The target was 2-oxo-4-hydroxy-4-carboxy-5-ureidoimidazoline decarboxylase from Didymodactylos carnosus: MTHSLTEINSLTEDEFVLLFGSIYEKTPSIAQQTWISCPFKSLTDLHEHMVDVVNHLSNDDKLKLIRSHPDLGSRMKMSSESVNEQSSLGLDRLTPDEYKQFQQINDEYKQKFGIPFICAVKHHKTREAILRAYEERLKHDTIDKEIEQALIEINQIAKFRLMDLVQE

The starting design was a minibinder of 68 residues: NEFENETEEERAERFARFIERMEETFFELVEAYYEMGGELDLSEEELEALTPSQQLEFINFFRDYFAQ

Structure prediction before any mutation:
């Protein structure tokens, strides 16, 4: 379900934040600050304003934003009892062995870099591609590269979420 | 332009209809998730009690991983 830019540009601050406040996990202030730049000319314009708000966050607030996003394993939660029935879920759900593997990888990444592993799943399209991307990122030798990459992934997740709400 | 003569009451009603359509979308995605064999750690009563913001969080979750 999408909205035209004319509809979006007519929203009050509170309505705008209700609609867009979850684009960035647990950080509705990004939507609040973005609303100040209304009216928006396009989906790209709206997204670029959000990215600009993120880019101007302090280093502490950037880390808060990154740490507020769930790592890949936690976003794919199932009860332990239902994991045995997972064969009916197809490509979109993890097997018990894959879930355990992702938890171990998330723990390794967090131990090395001190931040969650954030990945825009729609870019990678398969579980195998996500695992390959994780292995490549784990090879990086500086936390600064991974902070920059995490923000890139967060902004890409935001773009896909906007595409689900905004009529191009 | 299409809203230039809209009253405040008309605007609020338009937004309320959006919230209703969003709720319909939420429950459609929940049903699709169940049909795929997924489970949620929420009762029917708890699902019906979610706020619009919580429903959007689930819509974003479903669309990140399941909808295409």
């Amino acid at each position: 379900m999408t909205h035209s830019l004319t509809e979006i540009n007519s929203l009050t601050e509170d309505e705008f934040v209700l609609l867009f406040g979850s684009i960035y996990e647990k950080t509705p202030s990004i939507a609040q600050q973005t609303w100040i730049s209304c009216p928006f000319k396009s989906l790209t314009d709206l997204h670029e304003h959000m990215v600009d708000v993120v880019n101007h966050l302090s280093n502490d607030d950037k880390l808060k934003l990154i740490r507020s996003h769930p790592d890949l394993g936690s976003r794919m939660k199932m009860s332990s009892e239902s994991v045995n029935e997972q064969s009916s879920l197809g490509l979109d759900r993890l097997t018990p062995d894959e879930y355990k593997q992702f938890q171990q990888i998330n723990d390794e990444y967090k131990q090395k870099f001190g931040i969650p592993f954030i990945c825009a799943v729609k870019h990678h399209k398969t579980r195998e591609a996500i695992l390959r991307a994780y292995e490549e990122r784990l090879k990086h030798d500086t936390i600064d590269k991974e902070i920059e990459q995490a923000l890139i992934e967060i902004n890409q997740i935001a773009k896909f979420r906007l595409m689900d709400l905004v009529q191009e | 332009n299409e809203f230039e003569n809209e009253t405040e009451e008309e605007r609020a009603e338009r937004f309320a209809r959006f919230i209703e359509r969003m709720e319909e979308t939420f429950f459609e995605l929940v049903e699709a998730y169940y049909e795929m064999g997924g489970e949620l750690d929420l009762s029917e009563e708890e699902l019906e009690a979610l706020t619009p913001s919580q429903q959007l969080e689930f819509i974003n979750f479903f669309r990140d991983y399941f909808a295409q």

The site combined a largely hydrophobic patch near the target's N-terminus (M1, L11, L18, L19), nearby polar residues (S10, E15, S22), the C-terminal helix (R161, D164, L165) and a loop carrying R75, M76 and K77. The binder met it mainly with helices 1 and 3. All structures and outcomes here were computed by a prediction model and may not reflect real binding. Each trial made one or more swaps in the best binder so far, called the reference, which at first was the starting design.

In trial 1, the S53T/L56D variant showed greatly reduced predicted binding. In helix 3, L56 had rested against the target's L18 and L19, while S53 had no steady partner. The variant could not be placed on the target with confidence, so its contacts were unknown. A carboxylate is costly to bury among leucines, making L56D the likelier cause, though it was not tested alone.

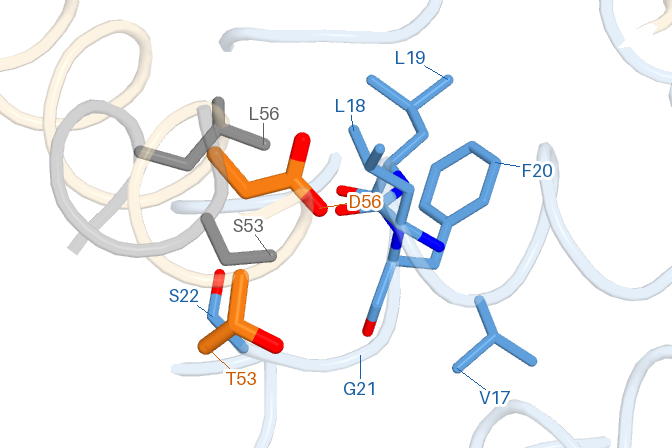
S53T/L56D laid onto the reference pose near the target's L18, L19 and S22, with old side chains gray, new ones orange and target residues blue. Only one of the repeated predictions is pictured each time, with dashes for its possible hydrogen bonds; only those that persist from model to model count as bonds in the text.

In trial 2, F15P/F66I yielded a binder predicted to grip far less firmly than the reference. F15, in helix 1, had lain against the target's L11 and E15, whereas F66, in helix 3, made no lasting contact. No reliable pose emerged. Proline removes both the aromatic ring and a backbone hydrogen bond donor, so it may have harmed the packing and the helix together.

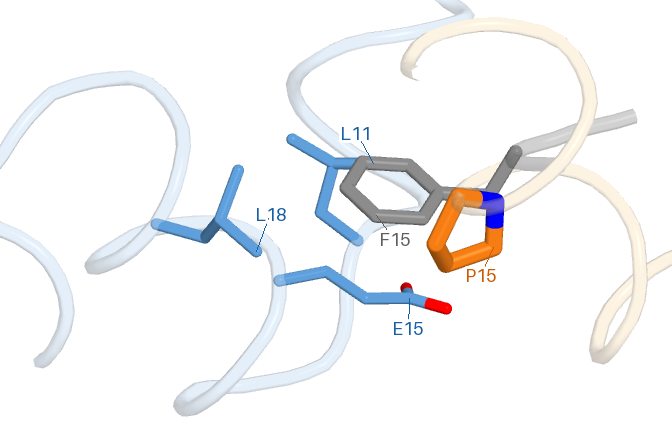
F15P laid onto the reference pose, beside the target's L11, E15 and L18.

In trial 3, the predicted effect of F18V/D64Y on binding was unfavorable. F18, in helix 1, had covered the target's M1, H3 and L19, and D64, in helix 3, had formed a salt bridge with the target's R161. Valine has a short reach and tyrosine lacks the negative charge, so either swap might explain why the variant's placement was uncertain.

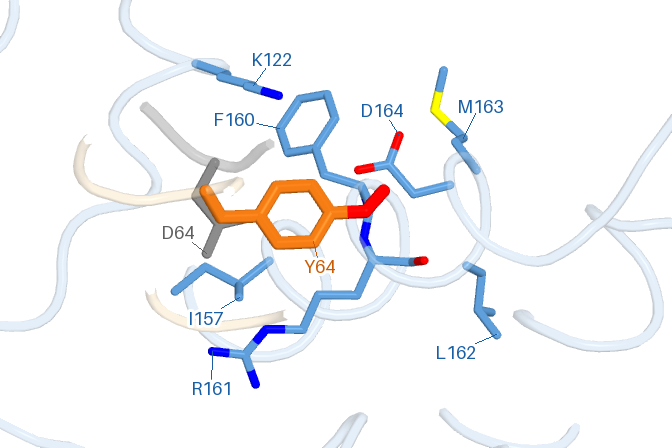
D64Y with the target's I157, R161 and D164.

In trial 4, the F15R/Y65W variant showed much weaker modelled binding and no dependable pose. Arginine put a charge where F15 had packed beside the target's L11, and the chance to pair with the target's E15 apparently did not rescue the design. Tryptophan enlarged the helix 3 ring that had touched the target's L72, M76 and V121. This trial could not separate the two effects.

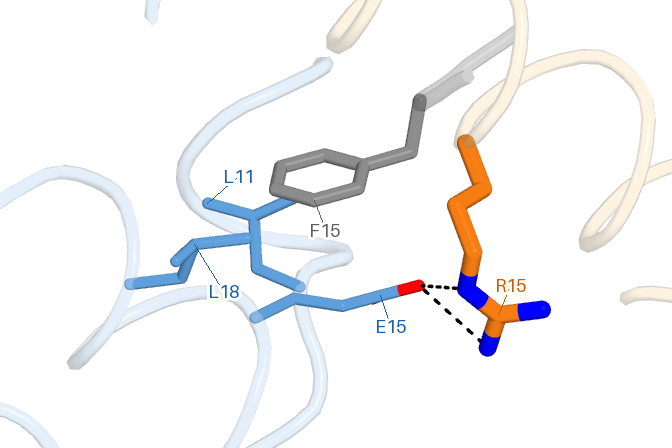
F15R beside the target's L11, E15 and L18.

In trial 5, Y33I/G37A/D64Q gave a binder expected to hold the target far less firmly. Y33, in helix 1, had only grazed the target's K77, and G37 sat in a loop without a steady partner. Glutamine at 64 can hydrogen-bond but cannot keep the salt bridge to the target's R161. With no trustworthy pose, that loss was only one candidate, since replacing a loop glycine can also strain a fold.

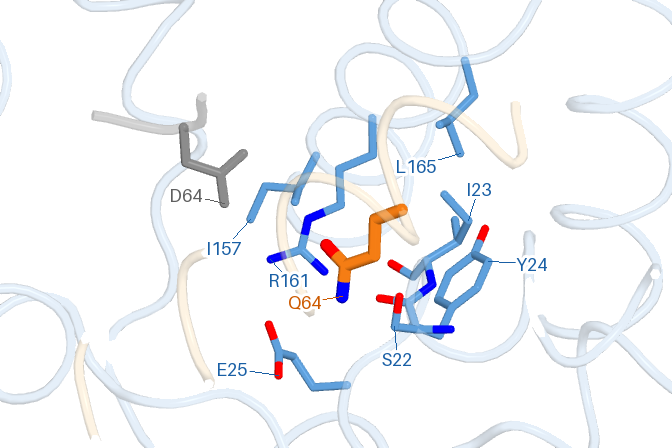
D64Q laid onto the reference pose, near the target's E25, I157 and R161.

In trial 6, the computed effect of R63D was strongly unfavorable, and this swap stood alone. R63, in helix 3, had made a backbone hydrogen bond with the target's K122 and leaned on the target's D164. The variant found no convincing placement. A long, positive side chain had become a short, negative one next to a target carboxylate, so repulsion was a reasonable inference.

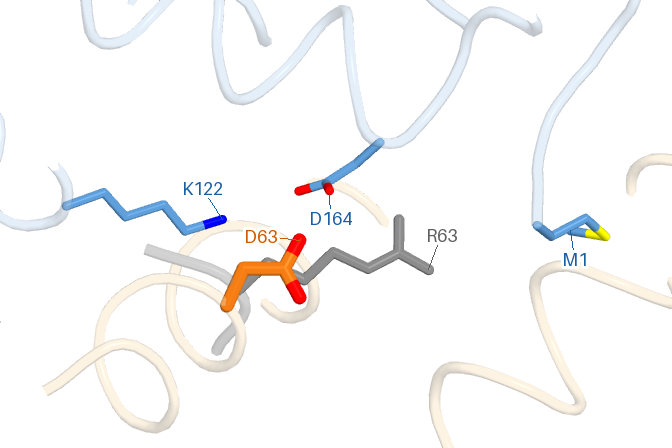
R63D laid onto the reference pose, with the target's M1, K122 and D164.

In trial 7, the E2D/F66L variant showed reduced predicted binding, and its position on the target was unresolved. E2, in the opening loop, had merely brushed the target's S4 and T6, and F66 had no regular partner. Both swaps were chemically mild, and the contacts did not explain the result.

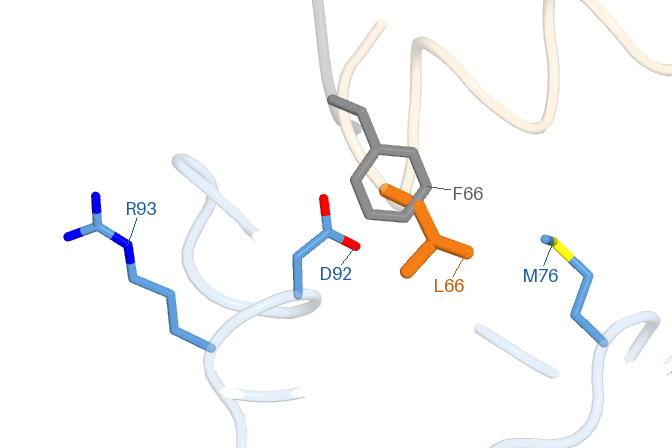
F66L with the target's M76, D92 and R93.

In trial 8, E2N/Y65N yielded a binder modelled to grip less firmly, again without a secure pose. Little contact was at stake at position 2. At 65, however, small, polar asparagine replaced the ring that had lain against the target's L72, M76 and V121, and the loss of that broad surface may have mattered more.

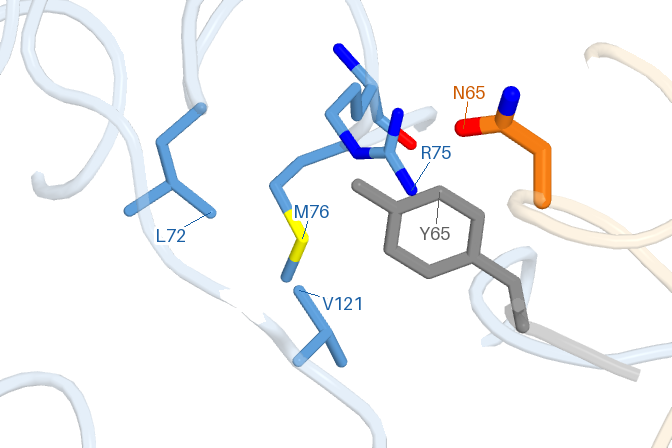
Y65N among the target's L72, R75, M76 and V121.

In trial 9, the expected effect of R11K/F18W was unfavorable. R11, in helix 1, had formed a salt bridge with the target's E15. Lysine keeps the charge but offers fewer hydrogen bonds, while tryptophan needs more room than F18 did beside the target's M1, H3 and L19. The pose was too uncertain to show whether pairing or crowding was the problem.

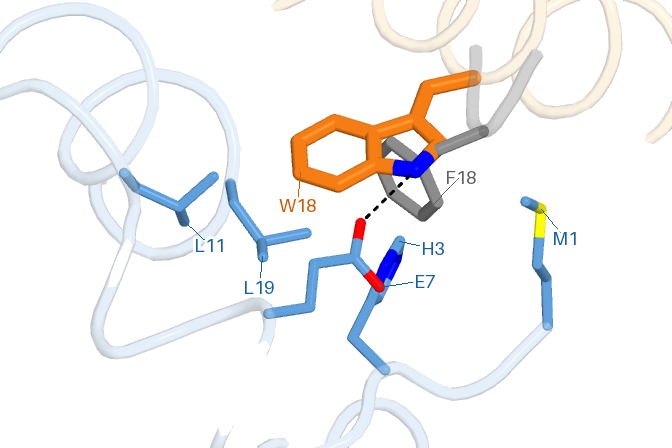
F18W near the target's M1, H3, L11 and L19.

In trial 10, the R11V/R14N variant showed weaker computed binding and could not be reliably positioned. These arginines stood about a turn apart on helix 1, with R11 paired to the target's E15 and R14 hydrogen-bonded to the target's S10. Both replacements were shorter and neutral, and probably could not reach those partners.

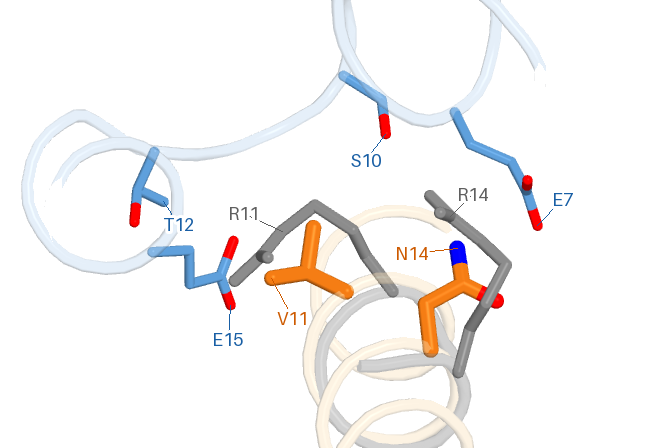
R11V/R14N laid onto the reference pose, facing the target's E7, S10 and E15.

In trial 11, R14L/P52M/S53Y gave a binder with a looser predicted grip. Leucine cannot supply the side-chain hydrogen bond that R14 had made to the target's S10. In helix 3, methionine replaced the rigid P52 that had touched the target's L18, and tyrosine added bulk at the previously unengaged position 53. No clear pose was available to apportion the loss.

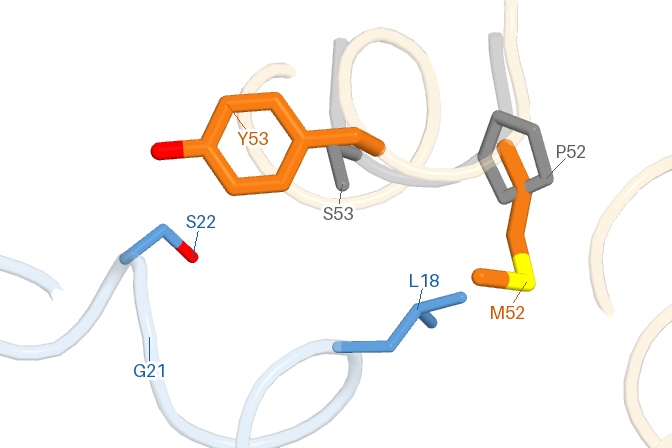
P52M/S53Y laid onto the reference pose, beside the target's L18, G21 and S22.

In trial 12, the modelled effect of Y33H/L56G was unfavorable, and the binding mode was uncertain. Y33 had scarcely reached the target's K77, but glycine removed the whole side chain that had met the target's L18 and L19, and it also tends to loosen helices. Together with trial 1, this suggested that position 56 needed hydrophobic bulk.

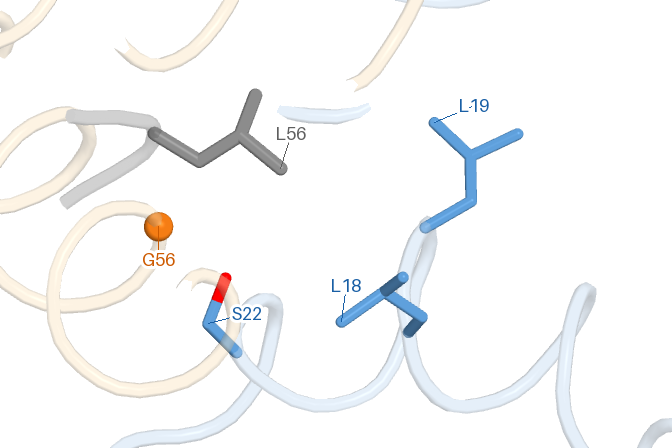
L56G opposite the target's L18, L19 and S22.

In trial 13, the D64E/Y65W variant showed greatly improved predicted binding and became the reference. Where D64 had paired only with the target's R161, E64 formed salt bridges with both R161 and the target's R75, despite lying near the like charge of the target's E25. The same charge on a longer arm plausibly suited this pair of arginines. W65 lay against the target's K77 instead of L72, M76 and V121, and an indole is a good surface for the hydrocarbon stem of a lysine. The binder's R63 also gained a salt bridge to the target's D164.

Neither swap could take sole credit. Y65W had also been part of trial 4, so its presence here pointed to F15R as the likelier trouble there.

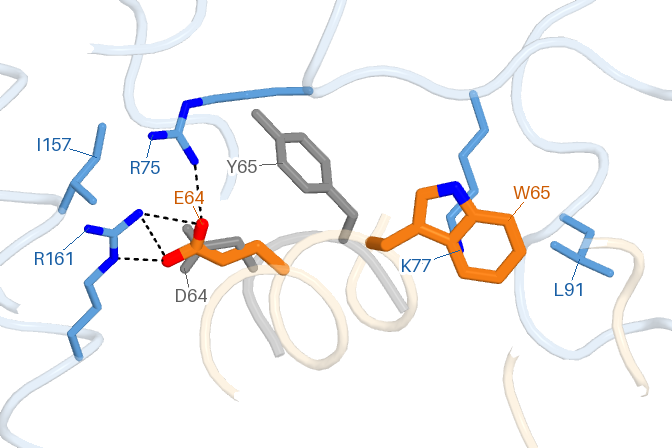
D64E/Y65W with the target's R75, K77 and R161, the old binder laid onto the new pose.

In trial 14, F18M yielded a binder predicted to grip more firmly, and it was carried forward. Phenylalanine had touched the target's M1, H3 and L19, but methionine kept only H3, and the binder's I19 lost a contact with the target's L18. The contacts therefore did not explain the gain. Perhaps a flexible chain fitted more easily than a rigid ring while reaching farther than valine, which would agree with trials 3 and 9.

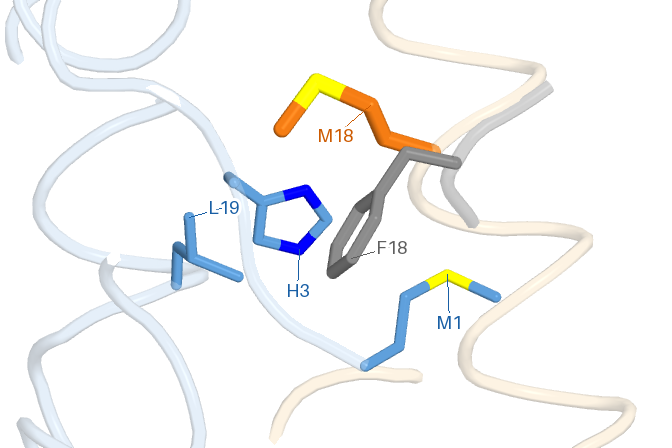
F18M beside the target's M1, H3 and L19.

In trial 15, the computed effect of L56M/N60H/F66L was favorable, and all three swaps entered the reference. Position 56 stayed hydrophobic but moved from the target's L18 and L19 to its M1 and L165. In helix 3, N60 had hydrogen-bonded to the target's S22, including its backbone, and touched R161. H60 gave up the backbone bond, kept a hydrogen bond to S22 and packed against the target's S22, R161 and L165, as suits a ring that is both polar and flat. L66 remained without a steady partner.

Elsewhere, the binder's I19 regained the target's L18, its T25 met the target's M1, and its R63 bonded to the backbone of the target's D164. Fuller coverage around M1 and L165 may have driven the gain, though no swap was isolated.

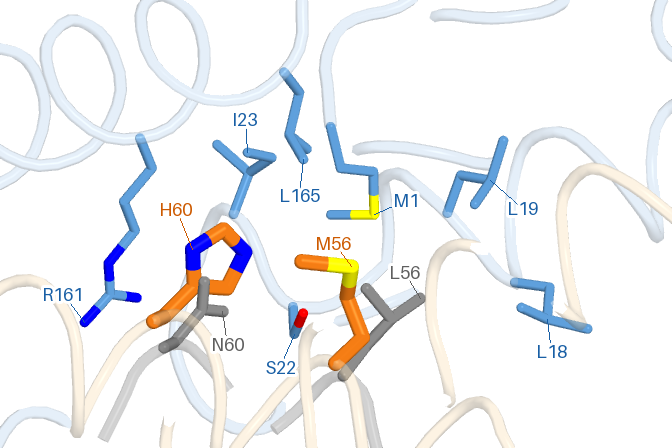
L56M/N60H with the target's M1, L18, L19, S22, R161 and L165.

In trial 16, the E28D/S53D/H60E variant showed sharply reduced predicted binding and no credible pose. E28, in helix 1, had no steady contact, and S53 had only skimmed the target's L18. Glutamate at 60 removed the ring that had fitted against the target's S22, R161 and L165. Although R161 offered an opposite charge, the added acids lay near the target's leucines and E25, which may have made them costly.

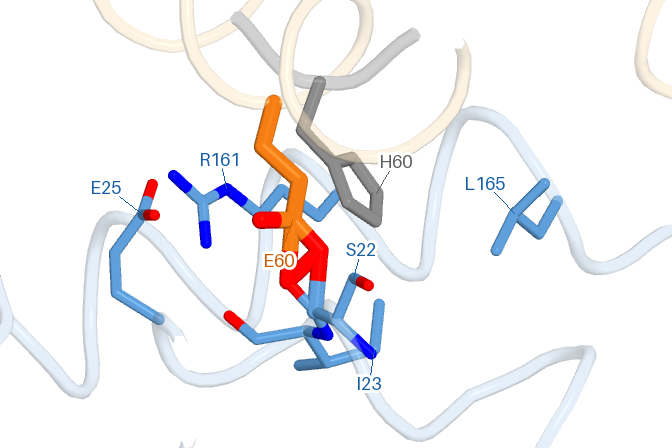
H60E among the target's S22, E25, R161 and L165.

In trial 17, R14A/E57L gave a binder expected to hold on far less firmly, with its placement in doubt. Alanine could not keep the R14 hydrogen bond to the target's S10, and leucine replaced E57, a polar helix 3 residue resting on the target's S22. Every variant lacking R14 had now fared worse, although each carried other swaps too.

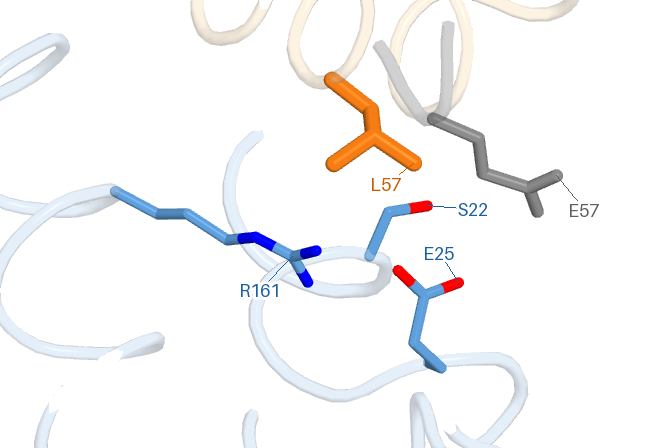
E57L near the target's S22, E25 and R161.

In trial 18, the predicted effect of E57Q was essentially null, and the reference was kept. Glutamine rested on the target's S22 as glutamate had, while the binder's M56 lost touch with the target's M1. The charge at 57 thus seemed dispensable, at least when size and polarity were preserved.

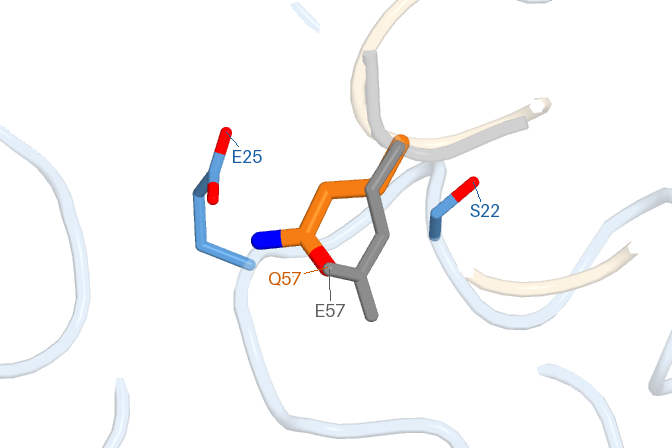
E57Q beside the target's S22 and E25.

In trial 19, the F3Y variant showed about the same modelled binding and was not adopted. In the opening loop, tyrosine kept the F3 contacts with the target's T6 and E7 and also reached its S10. Meanwhile, the binder's F15 slipped off the target's L11, and R63 lost its bond to the backbone of the target's D164. These changes may have offset one another.

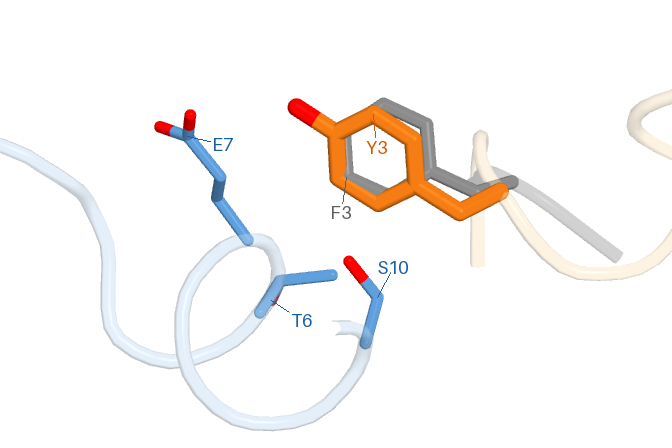
F3Y against the target's T6, E7 and S10.

The best design overall came from trial 15 and carried F18M/L56M/N60H/D64E/Y65W/F66L. It had a confidently modelled interface and far better predicted binding than the start. Its sequence was: NEFENETEEERAERFARMIERMEETFFELVEAYYEMGGELDLSEEELEALTPSQQMEFIHFFREWLAQ

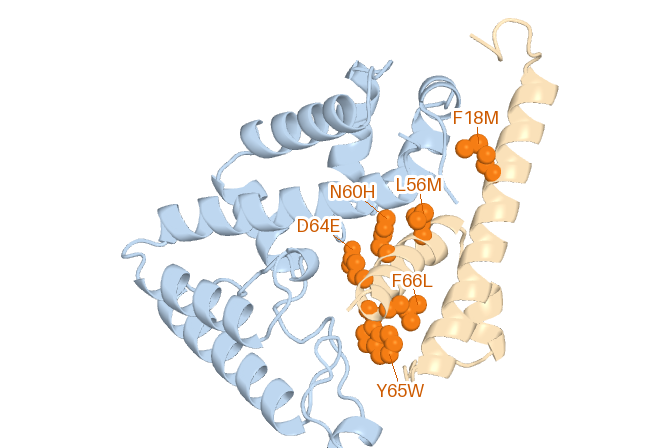
The whole final complex, with the target pale blue, the binder pale orange and the side chains that differ from the start as orange spheres.

Against this target, the predictions favored hydrophobic cover over the N-terminal patch. Binder F15 lay on the target's L11, L18 and L19, with support from I19 and P52. Flexible methionines served at binder positions 18, facing the target's H3 and L11, and 56, facing its M1 and L165. Around this patch, the favored design kept long, positive side chains: R11 for the target's E15, R14 for its S10 and R63 for its D164. Helix 3 added a hydrogen-bonding ring at 60 for the target's S22, a long acid at 64 for its R75 and R161, and a large aromatic at 65 for its K77.

The predictions argued most directly against an acid at binder position 63. More tentatively, because these swaps came in combinations, they disfavored proline or arginine at 15, valine or tryptophan at 18, aspartate or glycine at 56, glutamate at 60, a neutral residue at 64, a small polar one at 65, and replacing R11 or R14. Conservative swaps at 3 and 57 were tolerated but brought no predicted gain.